# Nanobody variants against an ArsR family transcriptional regulator

Target, an ArsR family transcriptional regulator from Streptomycetaceae: MSQEVLERLREASVPVFGNRYRAELMLALASADGRGVCLGDLAVARQVQASVYHAPMRALVEAGLARKLPRTVGERRRWYRRSDDDALWQCLADLLSRLAQAPVPMRVG

Starting nanobody, numbered sequentially rather than by an antibody scheme: EVQLVESGGGLVQPGGSLRLSCAASGFFLRLFDMSWVRQAPGKGLEWVATISEFSGSTDYVDSVQGRFTISRDNAKKSLYLQMNSLRAEDTAVYYCARHPEDLFGPAGGIDKRGQGTLVTVSS

Computed backbone of the complex, before any changes:
């Protein structure tokens, strides 16, 4: 995902979801393989502080859309996984994909 | 578990057509750049075509431009390669490949690949 797509998602995320980083966080959850998402690793990849993800991830967990994974001994990283509702997550993935696309130009006439 | 399974290969005469399919499971196909790559006998891996995440924009190696078409059906979780006007040099094992979701990782990397399907173009 290019930096242009990422910034487009962030701009849409405020009016649509009320938080600049919620859309990209949901996209990361939808794209994750079985291990889920590590907020620290995501923050490095997206060149932000991990703290920007704390509130939006907490909201997703409270809504039942994500769950916090238990830590194993010696593991410092926090891992989260999307809920098992595949039909819901398919809808969310389609929405996020459309938000990531360039806007359709408006034309007079 | 992420899996990619190719099918549709076979023996075809020069000038003929084949349609390759790739069944994807364990991930949401539209969220990833997807490619077809091929390996001719005794040769290295060659990139053939890519369909981009989200938009579905396509790109092709020059030798197949205008003859091959990559497409995707997200509802069927399938990737396709329509191959027309086949030539002997198209003979290869064709692989379906997924690229990583890493925003800033190396371009063109492959994180998952299928087992391949053989295409033989011969008289």
């Amino acid at each position: 995902m290019s930096q242009e797509v990422l910034e487009r998602l962030r701009e849409a995320s405020v009016p649509v979801f009320g938080n600049r980083y919620r859309a990209e966080l949901m996209l990361a959850l939808a794209s994750a393989d079985g291990r889920g998402v590590c907020l620290g690793d995501l923050a490095v990849a997206r060149q932000v502080q991990a703290s920007v993800y704390h509130a939006p991830m907490r909201a997703l967990v409270e809504a039942g859309l994500a769950r916090k994974l238990p830590r194993t001994v010696g593991e410092r990283r926090r891992w989260y996984r999307r809920s098992d509702d595949d039909a819901l997550w398919q809808c969310l993935a389609d929405l996020l994909s459309r938000l990531a696309q360039a806007p359709v130009p408006m034309r007079v006439g | 578990e992420v899996q990619l399974v190719e099918s549709g290969g076979g023996l075809v005469q020069p000038g003929g057509s084949l349609r390759l399919s790739c069944a994807a499971s364990g991930f949401f196909l539209r969220l990833f750049d997807m490619s077809w790559v091929r390996q001719a006998p005794g040769k290295g891996l060659e990139w053939v075509a890519t369909i981009s995440e989200f938009s579905g924009s396509t790109d092709y190696v020059d030798s197949v431009q205008g003859r091959f078409t990559i497409s995707r059906d997200n509802a069927k979780k399938s990737l396709y390669l329509q191959m027309n006007s086949l030539r002997a040099e198209d003979t290869a094992v064709y692989y379906c490949a997924r690229h990583p979701e890493d925003l800033f990782g190396p371009a063109g990397g492959i994180d998952k690949r299928g087992q391949g399907t053989l295409v033989t173009v011969s008289s």

Every structure and outcome here was a computer prediction, and none came from the bench.

## Round 1: E53M + R98K

After E53M + R98K, the predicted affinity was lower, so the starting design remained the template. The binder's Arg98 in CDR3 had formed a salt bridge with target Asp33, while its Glu53 in CDR2 only grazed target Met1. The variant could not be placed reliably. Lysine kept the charge but may have reached Asp33 less well, though neither replacement was tested alone.

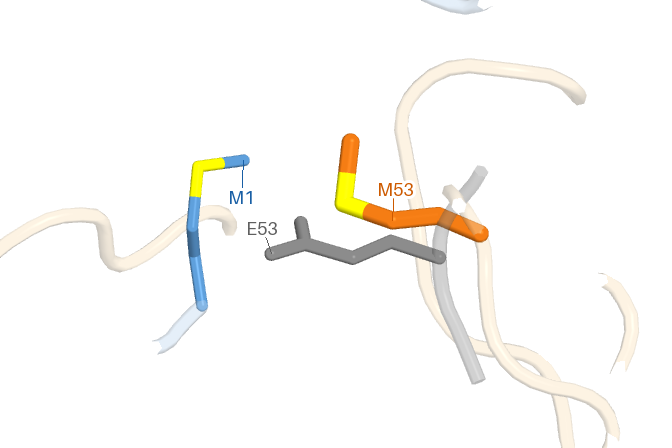
E53M near target Met1, with the old side chain gray, the new one orange and the target blue. In every panel, a dashed line is a polar contact in that particular model; only those that persist from model to model count as bonds in the text.

## Round 2: F32L + F54P + S55E

Predicted binding by the F32L + F54P + S55E variant trailed that of the template. The binder's Phe32 had rested on target Ser31, and its Phe54 on target Leu27, Ser97 and Ala100, with a backbone hydrogen bond to Gln101. Binder Ser55 only brushed that glutamine. No dependable complex emerged. Proline removes both the aromatic ring and the backbone NH, making it a plausible but unproven culprit.

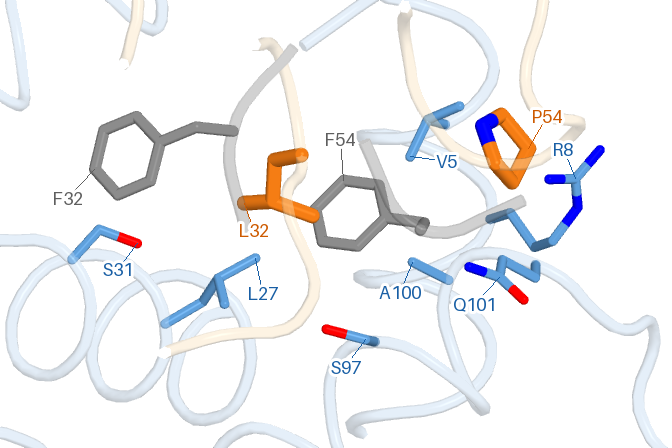
F54P and F32L, with target residues including Leu27, Ser31, Ser97 and Ala100.

## Round 3: D102F

The binder bearing D102F outperformed the template in the prediction and took its place. In CDR3, Asp102 had hardly reached target Met1 and Ala45, whereas phenylalanine settled against target Val5 and Leu27. Covering those nonpolar side chains probably supplied the gain. Elsewhere, binder Arg30 picked up target Asp94 and binder Glu53 hydrogen-bonded to target Gln101, while the binder's Phe54 left Leu27.

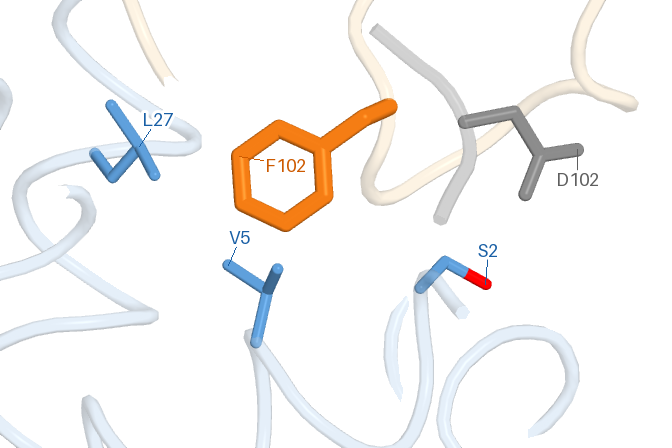
D102F beside target Ser2, Val5 and Leu27, with the old binder laid onto the new pose.

## Round 4: L31Q + F102M

Engineered into the template, L31Q + F102M greatly loosened predicted binding, and both were dropped. Leu31 in CDR1 had sat on target Leu27, Ala30 and Ala93, a nonpolar patch with little to offer a glutamine amide. Methionine also removed the ring that had covered target Val5 and Leu27. Either could have mattered, and the variant's position was too uncertain to show new contacts.

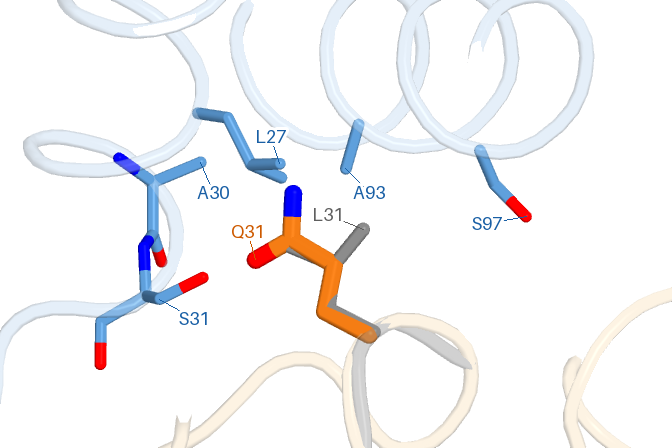
L31Q laid onto the earlier pose, near target Leu27, Ala30 and Ala93.

## Round 5: F28V + E101I

F28V + E101I seemed to hurt modelled binding badly, and the template stood. Phe28 in CDR1 had spanned target Ala30, Arg82, Trp89, Gln90 and Ala93, while Glu101 in CDR3 touched target Ser31. The variant found no convincing placement. Valine was probably too short for such a broad surface, although the isoleucine may have contributed.

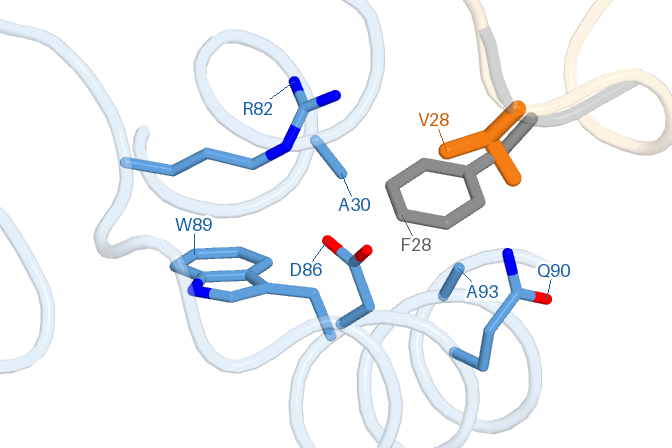
F28V among target Ala30, Arg82, Trp89, Gln90 and Ala93.

## Round 6: R30K + F32Y + K112D

After R30K + F32Y + K112D, the computed affinity was much lower, and none was kept. Binder Arg30 had formed a salt bridge with target Asp94 and touched Ser97. The binder's Phe32 lay on target Ser31, and its Lys112 skimmed target Asp33. An aspartate there might have repelled Asp33, but there was no trustworthy structure to check this against.

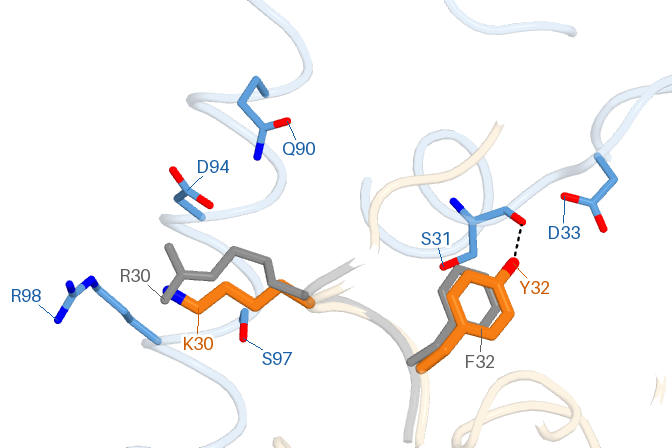
R30K and F32Y, with target residues including Ser31, Asp33, Asp94 and Ser97.

## Round 7: L31H + F54Q + F104Y

Predicted binding by the L31H + F54Q + F104Y variant fell far behind that of the template, which was retained. Each replacement made a hydrophobic contact residue more polar: binder Leu31 on the target's Leu27 patch, binder Phe54 on target Ser97 and Ala100, and binder Phe104 on target Ala28. Poorer nonpolar packing was a reasonable guess, though the complex remained unresolved.

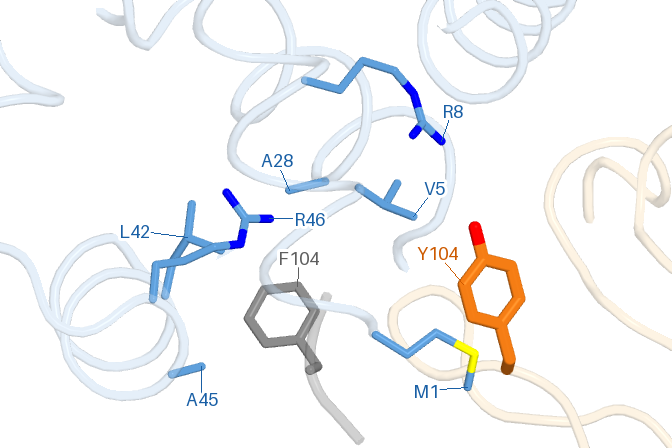
F104Y laid onto the earlier pose, near target Ala28, Leu42, Ala45 and Arg46.

## Round 8: L31H + F54Y + F104W

The binder bearing L31H + F54Y + F104W was predicted to underperform the template by a wide margin and was discarded. Keeping aromatic rings at binder positions 54 and 104 did not restore a credible binding mode. Histidine at binder position 31, shared with the previous round, was a natural suspect, but the larger rings could have fitted poorly too.

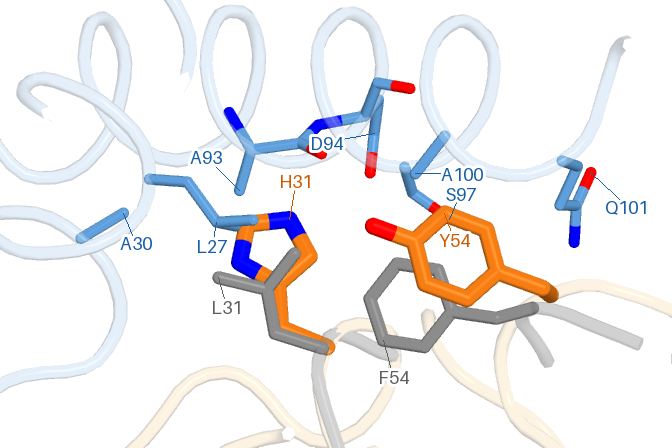
L31H and F54Y laid onto the earlier pose, near target Leu27, Ala30, Ala93, Ser97 and Ala100.

## Round 9: P100R + E101S

Built into the template, P100R + E101S greatly tightened predicted binding, and both were carried forward. Direct contacts did not explain this: neither new CDR3 residue held steadily to the target, and the old contact between binder Glu101 and target Ser31 disappeared.

The binder's Glu53 and Phe54 now lay against target Met1, with Glu53 hydrogen-bonding to its backbone instead of to target Gln101. Removing a proline and a negative charge may have let CDR3 settle differently, but neither replacement could be credited separately.

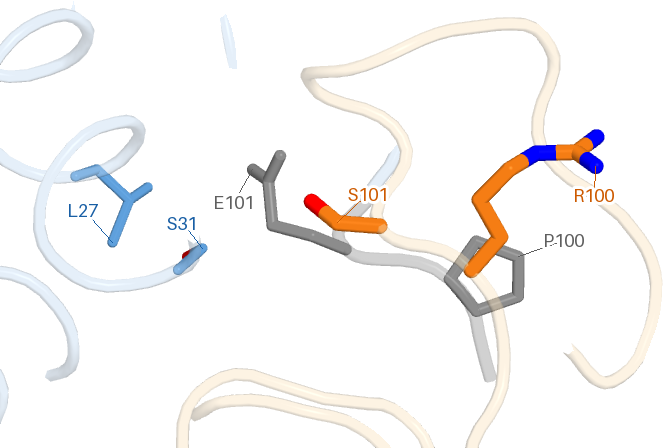
E101S and P100R, with target Leu27 and Ser31.

## Round 10: F28M + R30T + F104Y

F28M + R30T + F104Y appeared to hurt predicted binding, leaving the template unchanged. Binder Met28 kept target Arg82, Trp89 and Gln90 but lost Ala30 and Ala93. The binder's Thr30 scarcely reached target Ser97, where arginine had rested. Its Tyr104 retained only Leu42 from the target's Ala28, Ser31, Ala32 and Leu42 patch. The phenylalanines seemed to cover their surfaces more fully.

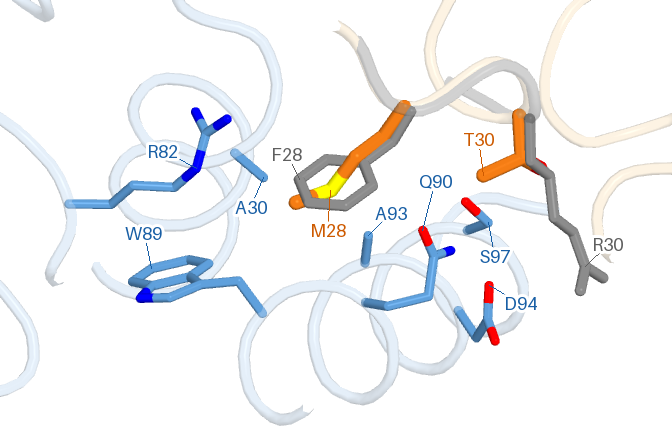
F28M and R30T, with target residues including Ala30, Trp89, Ala93 and Ser97.

## Round 11: L31W

After L31W, the expected affinity was far lower, so leucine stayed. It had fitted against target Leu27, Ala30 and Ala93, whereas the tryptophan variant had no well-defined position on the target. This single replacement suggested that hydrophobicity was not enough here, and that the site lacked room for an indole ring.

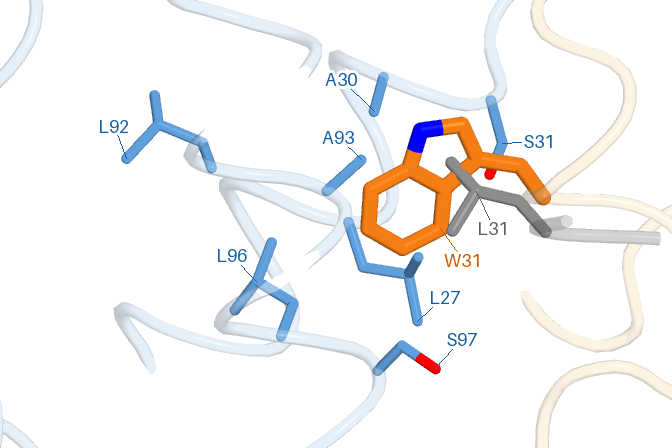
L31W among target Leu27, Ala30, Leu92, Ala93 and Leu96.

## Round 12: E53P + F102D

Modelled binding by the E53P + F102D variant trailed that of the template, and it was set aside. Proline gave up binder Glu53's packing and hydrogen bond with target Met1. Binder Phe102 had by now been lying on target Met1, Ser2, Gln3, Leu6 and Arg46. Aspartate kept the Met1 contact and a backbone hydrogen bond to Arg46, and bonded to the Met1 backbone, but covered less surface. Either loss might have accounted for the decline.

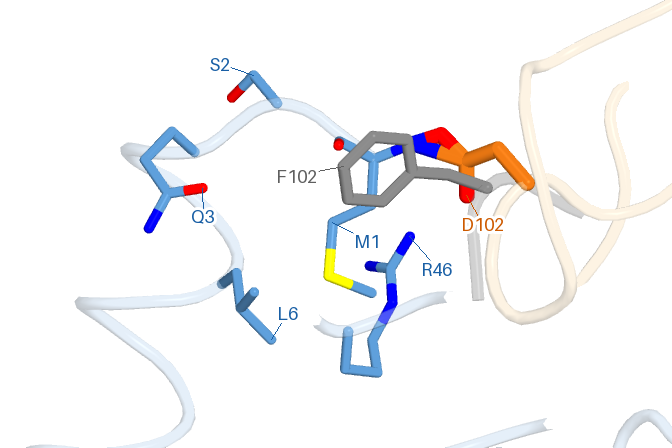
F102D beside target Met1, Ser2, Gln3, Leu6 and Arg46.

## Round 13: E53P + H99G + F102D

The binder bearing E53P + H99G + F102D severely underperformed the template in the prediction and was not kept. Binder Pro53 again lost target Met1. Binder Asp102 held Met1 but lacked the bond to target Arg46, and the binder's Phe104 left target Leu42. Neither histidine nor glycine at binder position 99 made lasting contact, so the steeper drop than in round 12 may have reflected a floppier CDR3.

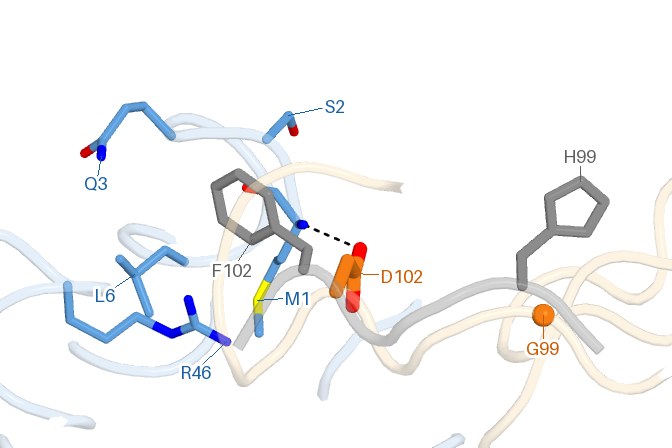
F102D and H99G, with target Met1, Ser2, Gln3, Leu6 and Arg46.

## Round 14: R30N + E53K + F102D

Introduced together, R30N + E53K + F102D tightened predicted binding, and this variant became the template. Binder Arg30 had touched target Ser97 while sitting near the target's own Arg98. Asparagine removed that pairing of positive charges and hydrogen-bonded to target Gln90 and Asp94. Target Asp86 also gained a contact with binder Phe28 and a salt bridge with framework Lys77.

Binder Lys53 made no stable contact, and binder Asp102 again traded broad packing for a hydrogen bond to the target's Met1 backbone. The gains around CDR1 looked the likeliest explanation, though this round did not separate the replacements.

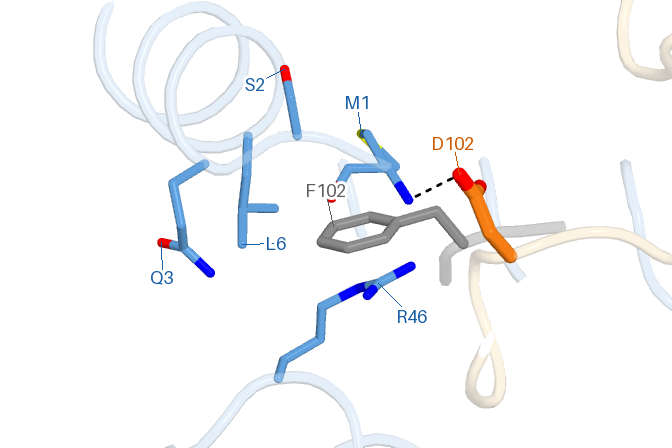
F102D with the target's Met1, Ser2, Gln3, Leu6 and Arg46.

## Round 15: S55T + L103P + G105S

S55T + L103P + G105S seemed to weaken computed binding, and the template stood. Binder Leu103 had touched target Met1 and Leu27, with a backbone hydrogen bond to Arg46. Proline lay on target Leu27 and Ser31 without that bond, and neighboring Asp102 lost its hold on Met1 and Arg46, perhaps because the loop was reshaped. Binder Thr55 still met target Gln101, while binder Ser105 only grazed Met1.

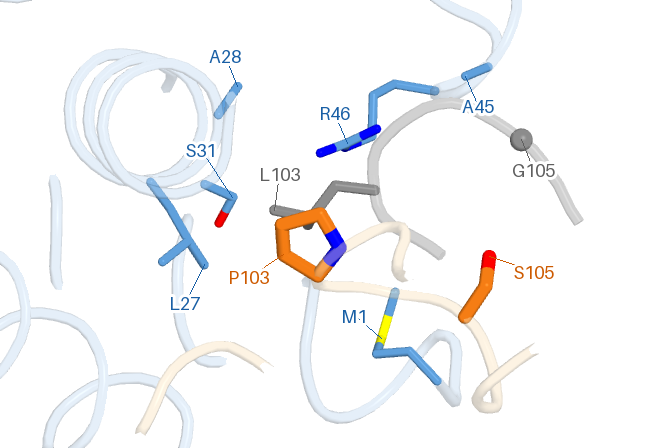
L103P and G105S, with target residues including Met1, Leu27, Ser31 and Arg46.

## Round 16: G26I + F54E + D102Y

After G26I + F54E + D102Y, the predicted affinity was much lower, and all were dropped. Binder Glu54 abandoned phenylalanine's site on target Leu27, Ser97 and Ala100 for contact with Gln101, plausibly because a carboxylate suited that largely nonpolar surface poorly. Binder Tyr102 lost aspartate's bonds to target Met1 and Arg46. A new backbone hydrogen bond from binder Ile26 to target Arg82 evidently did not compensate.

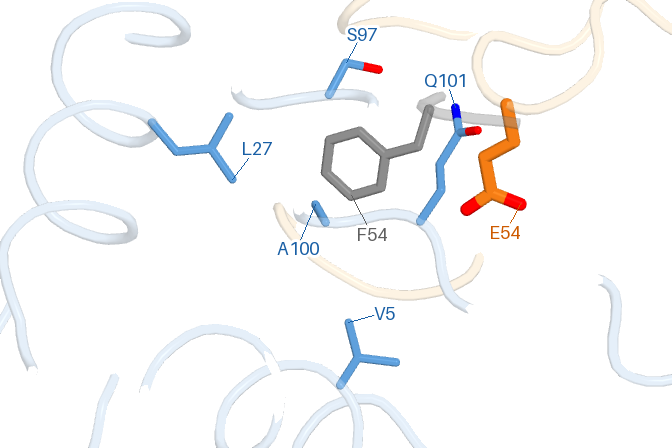
F54E near target Val5, Leu27, Ser97, Ala100 and Gln101.

## Round 17: N30R + S101G + A107P

Computed binding by the N30R + S101G + A107P variant lagged far behind that of the template, which remained in place. Binder Arg30 surrendered the hydrogen bonds to target Gln90 and Asp94 and returned to Ser97, near target Arg98. Gly101 and Pro107 made no persistent contacts but may have disturbed CDR3, where Asp102 gained a salt bridge with target Arg46 and lost its bond to target Met1.

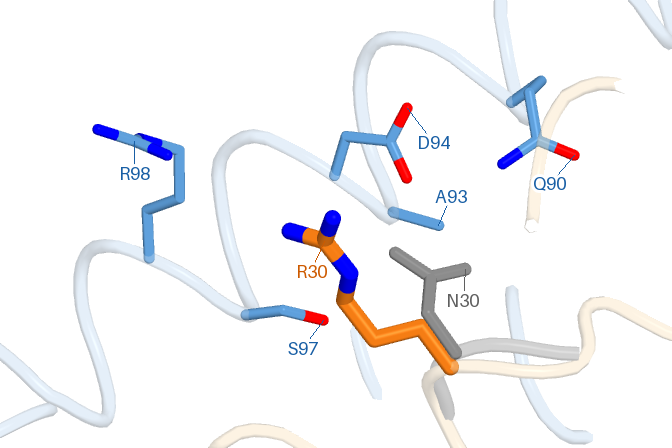
N30R among target Gln90, Ala93, Asp94, Ser97 and Arg98.

## Round 18: K53A + S55T + L103D

The binder bearing K53A + S55T + L103D was predicted to do far worse than the template and was discarded. Binder Asp103 formed a salt bridge with target Arg46 and touched Leu42, but gave up leucine's packing on target Met1 and Leu27. Binder positions 102 and 103 also lost their backbone bonds to Arg46. The binder's Thr55 only skimmed target Gln101, and its position 53 stayed unengaged. The new charge pair apparently could not repay these losses.

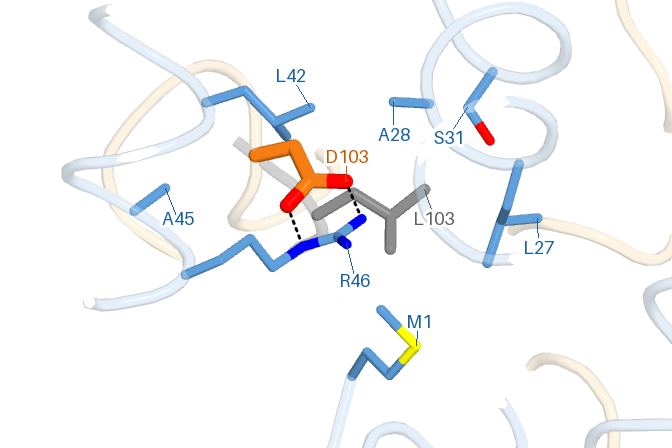
L103D with target residues including Met1, Leu27, Leu42 and Arg46.

## Round 19: N30R

Engineered into the template alone, N30R loosened predicted binding, so asparagine stayed. Arginine hydrogen-bonded to target Ser97 but lost Gln90 and Asp94 and approached the target's Arg98. Binder Val2 and Phe28 also slipped off target Asp33 and Asp86, respectively. This isolated the preference for asparagine, probably a matter of both length and charge, and suggested that the CDR3 replacements had deepened the loss in round 17.

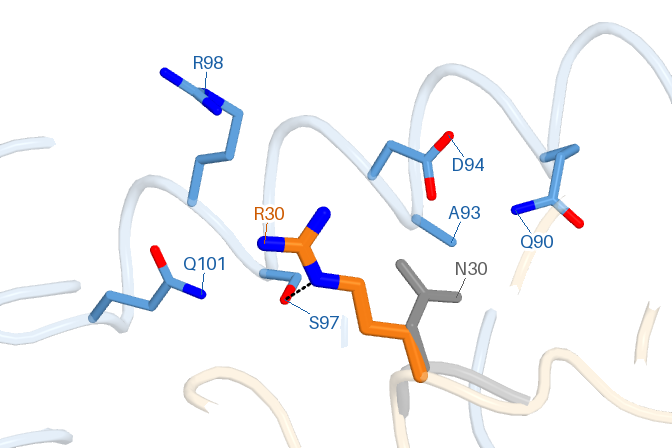
N30R beside target Gln90, Asp94, Ser97 and Arg98.

## The best design

The round 14 variant ranked highest, with a confidently modelled interface and far better predicted binding than the start. It carried R30N + E53K + P100R + E101S, position 102 having returned to aspartate.

Final sequence: EVQLVESGGGLVQPGGSLRLSCAASGFFLNLFDMSWVRQAPGKGLEWVATISKFSGSTDYVDSVQGRFTISRDNAKKSLYLQMNSLRAEDTAVYYCARHRSDLFGPAGGIDKRGQGTLVTVSS

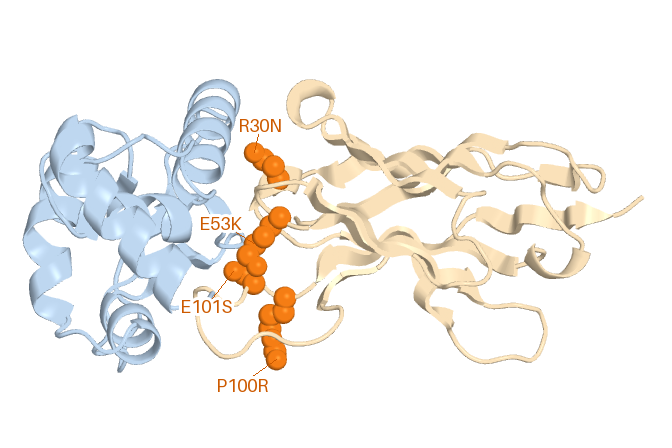
The whole final complex, with the target pale blue, the binder pale orange and side chains that differ from the start as orange spheres.

## What this target wanted from a binder

The predictions favored well-fitted hydrophobic side chains. In CDR1, Phe28 covered the surface around target Trp89, and Leu31 fitted target Leu27, Ala30 and Ala93. In CDR2, Phe54 lay across target Leu27, Ser97 and Ala100. In CDR3, Leu103 met target Met1 and Leu27, while Phe104 covered the patch around target Ala28, Val37 and Leu42. Of these binder residues, only Leu31 was tested alone.

Among polar contacts, the predictions preferred a short, neutral amide at binder position 30, facing target Gln90 and Asp94. The best design also paired binder Arg98 with target Asp33 and binder Lys77 with target Asp86. The binder's Arg100 and Ser101 helped as a pair, apparently indirectly. Its position 102 was less settled: phenylalanine beat aspartate in the starting loop, yet the best design used aspartate to hold target Met1 and Arg46.

The predictions argued against tryptophan at binder position 31 and arginine at 30. With the weaker evidence of combined replacements, they also disfavored shrinking binder Phe28, making the hydrophobic contacts polar or charged, and adding proline or glycine to CDR2 or CDR3.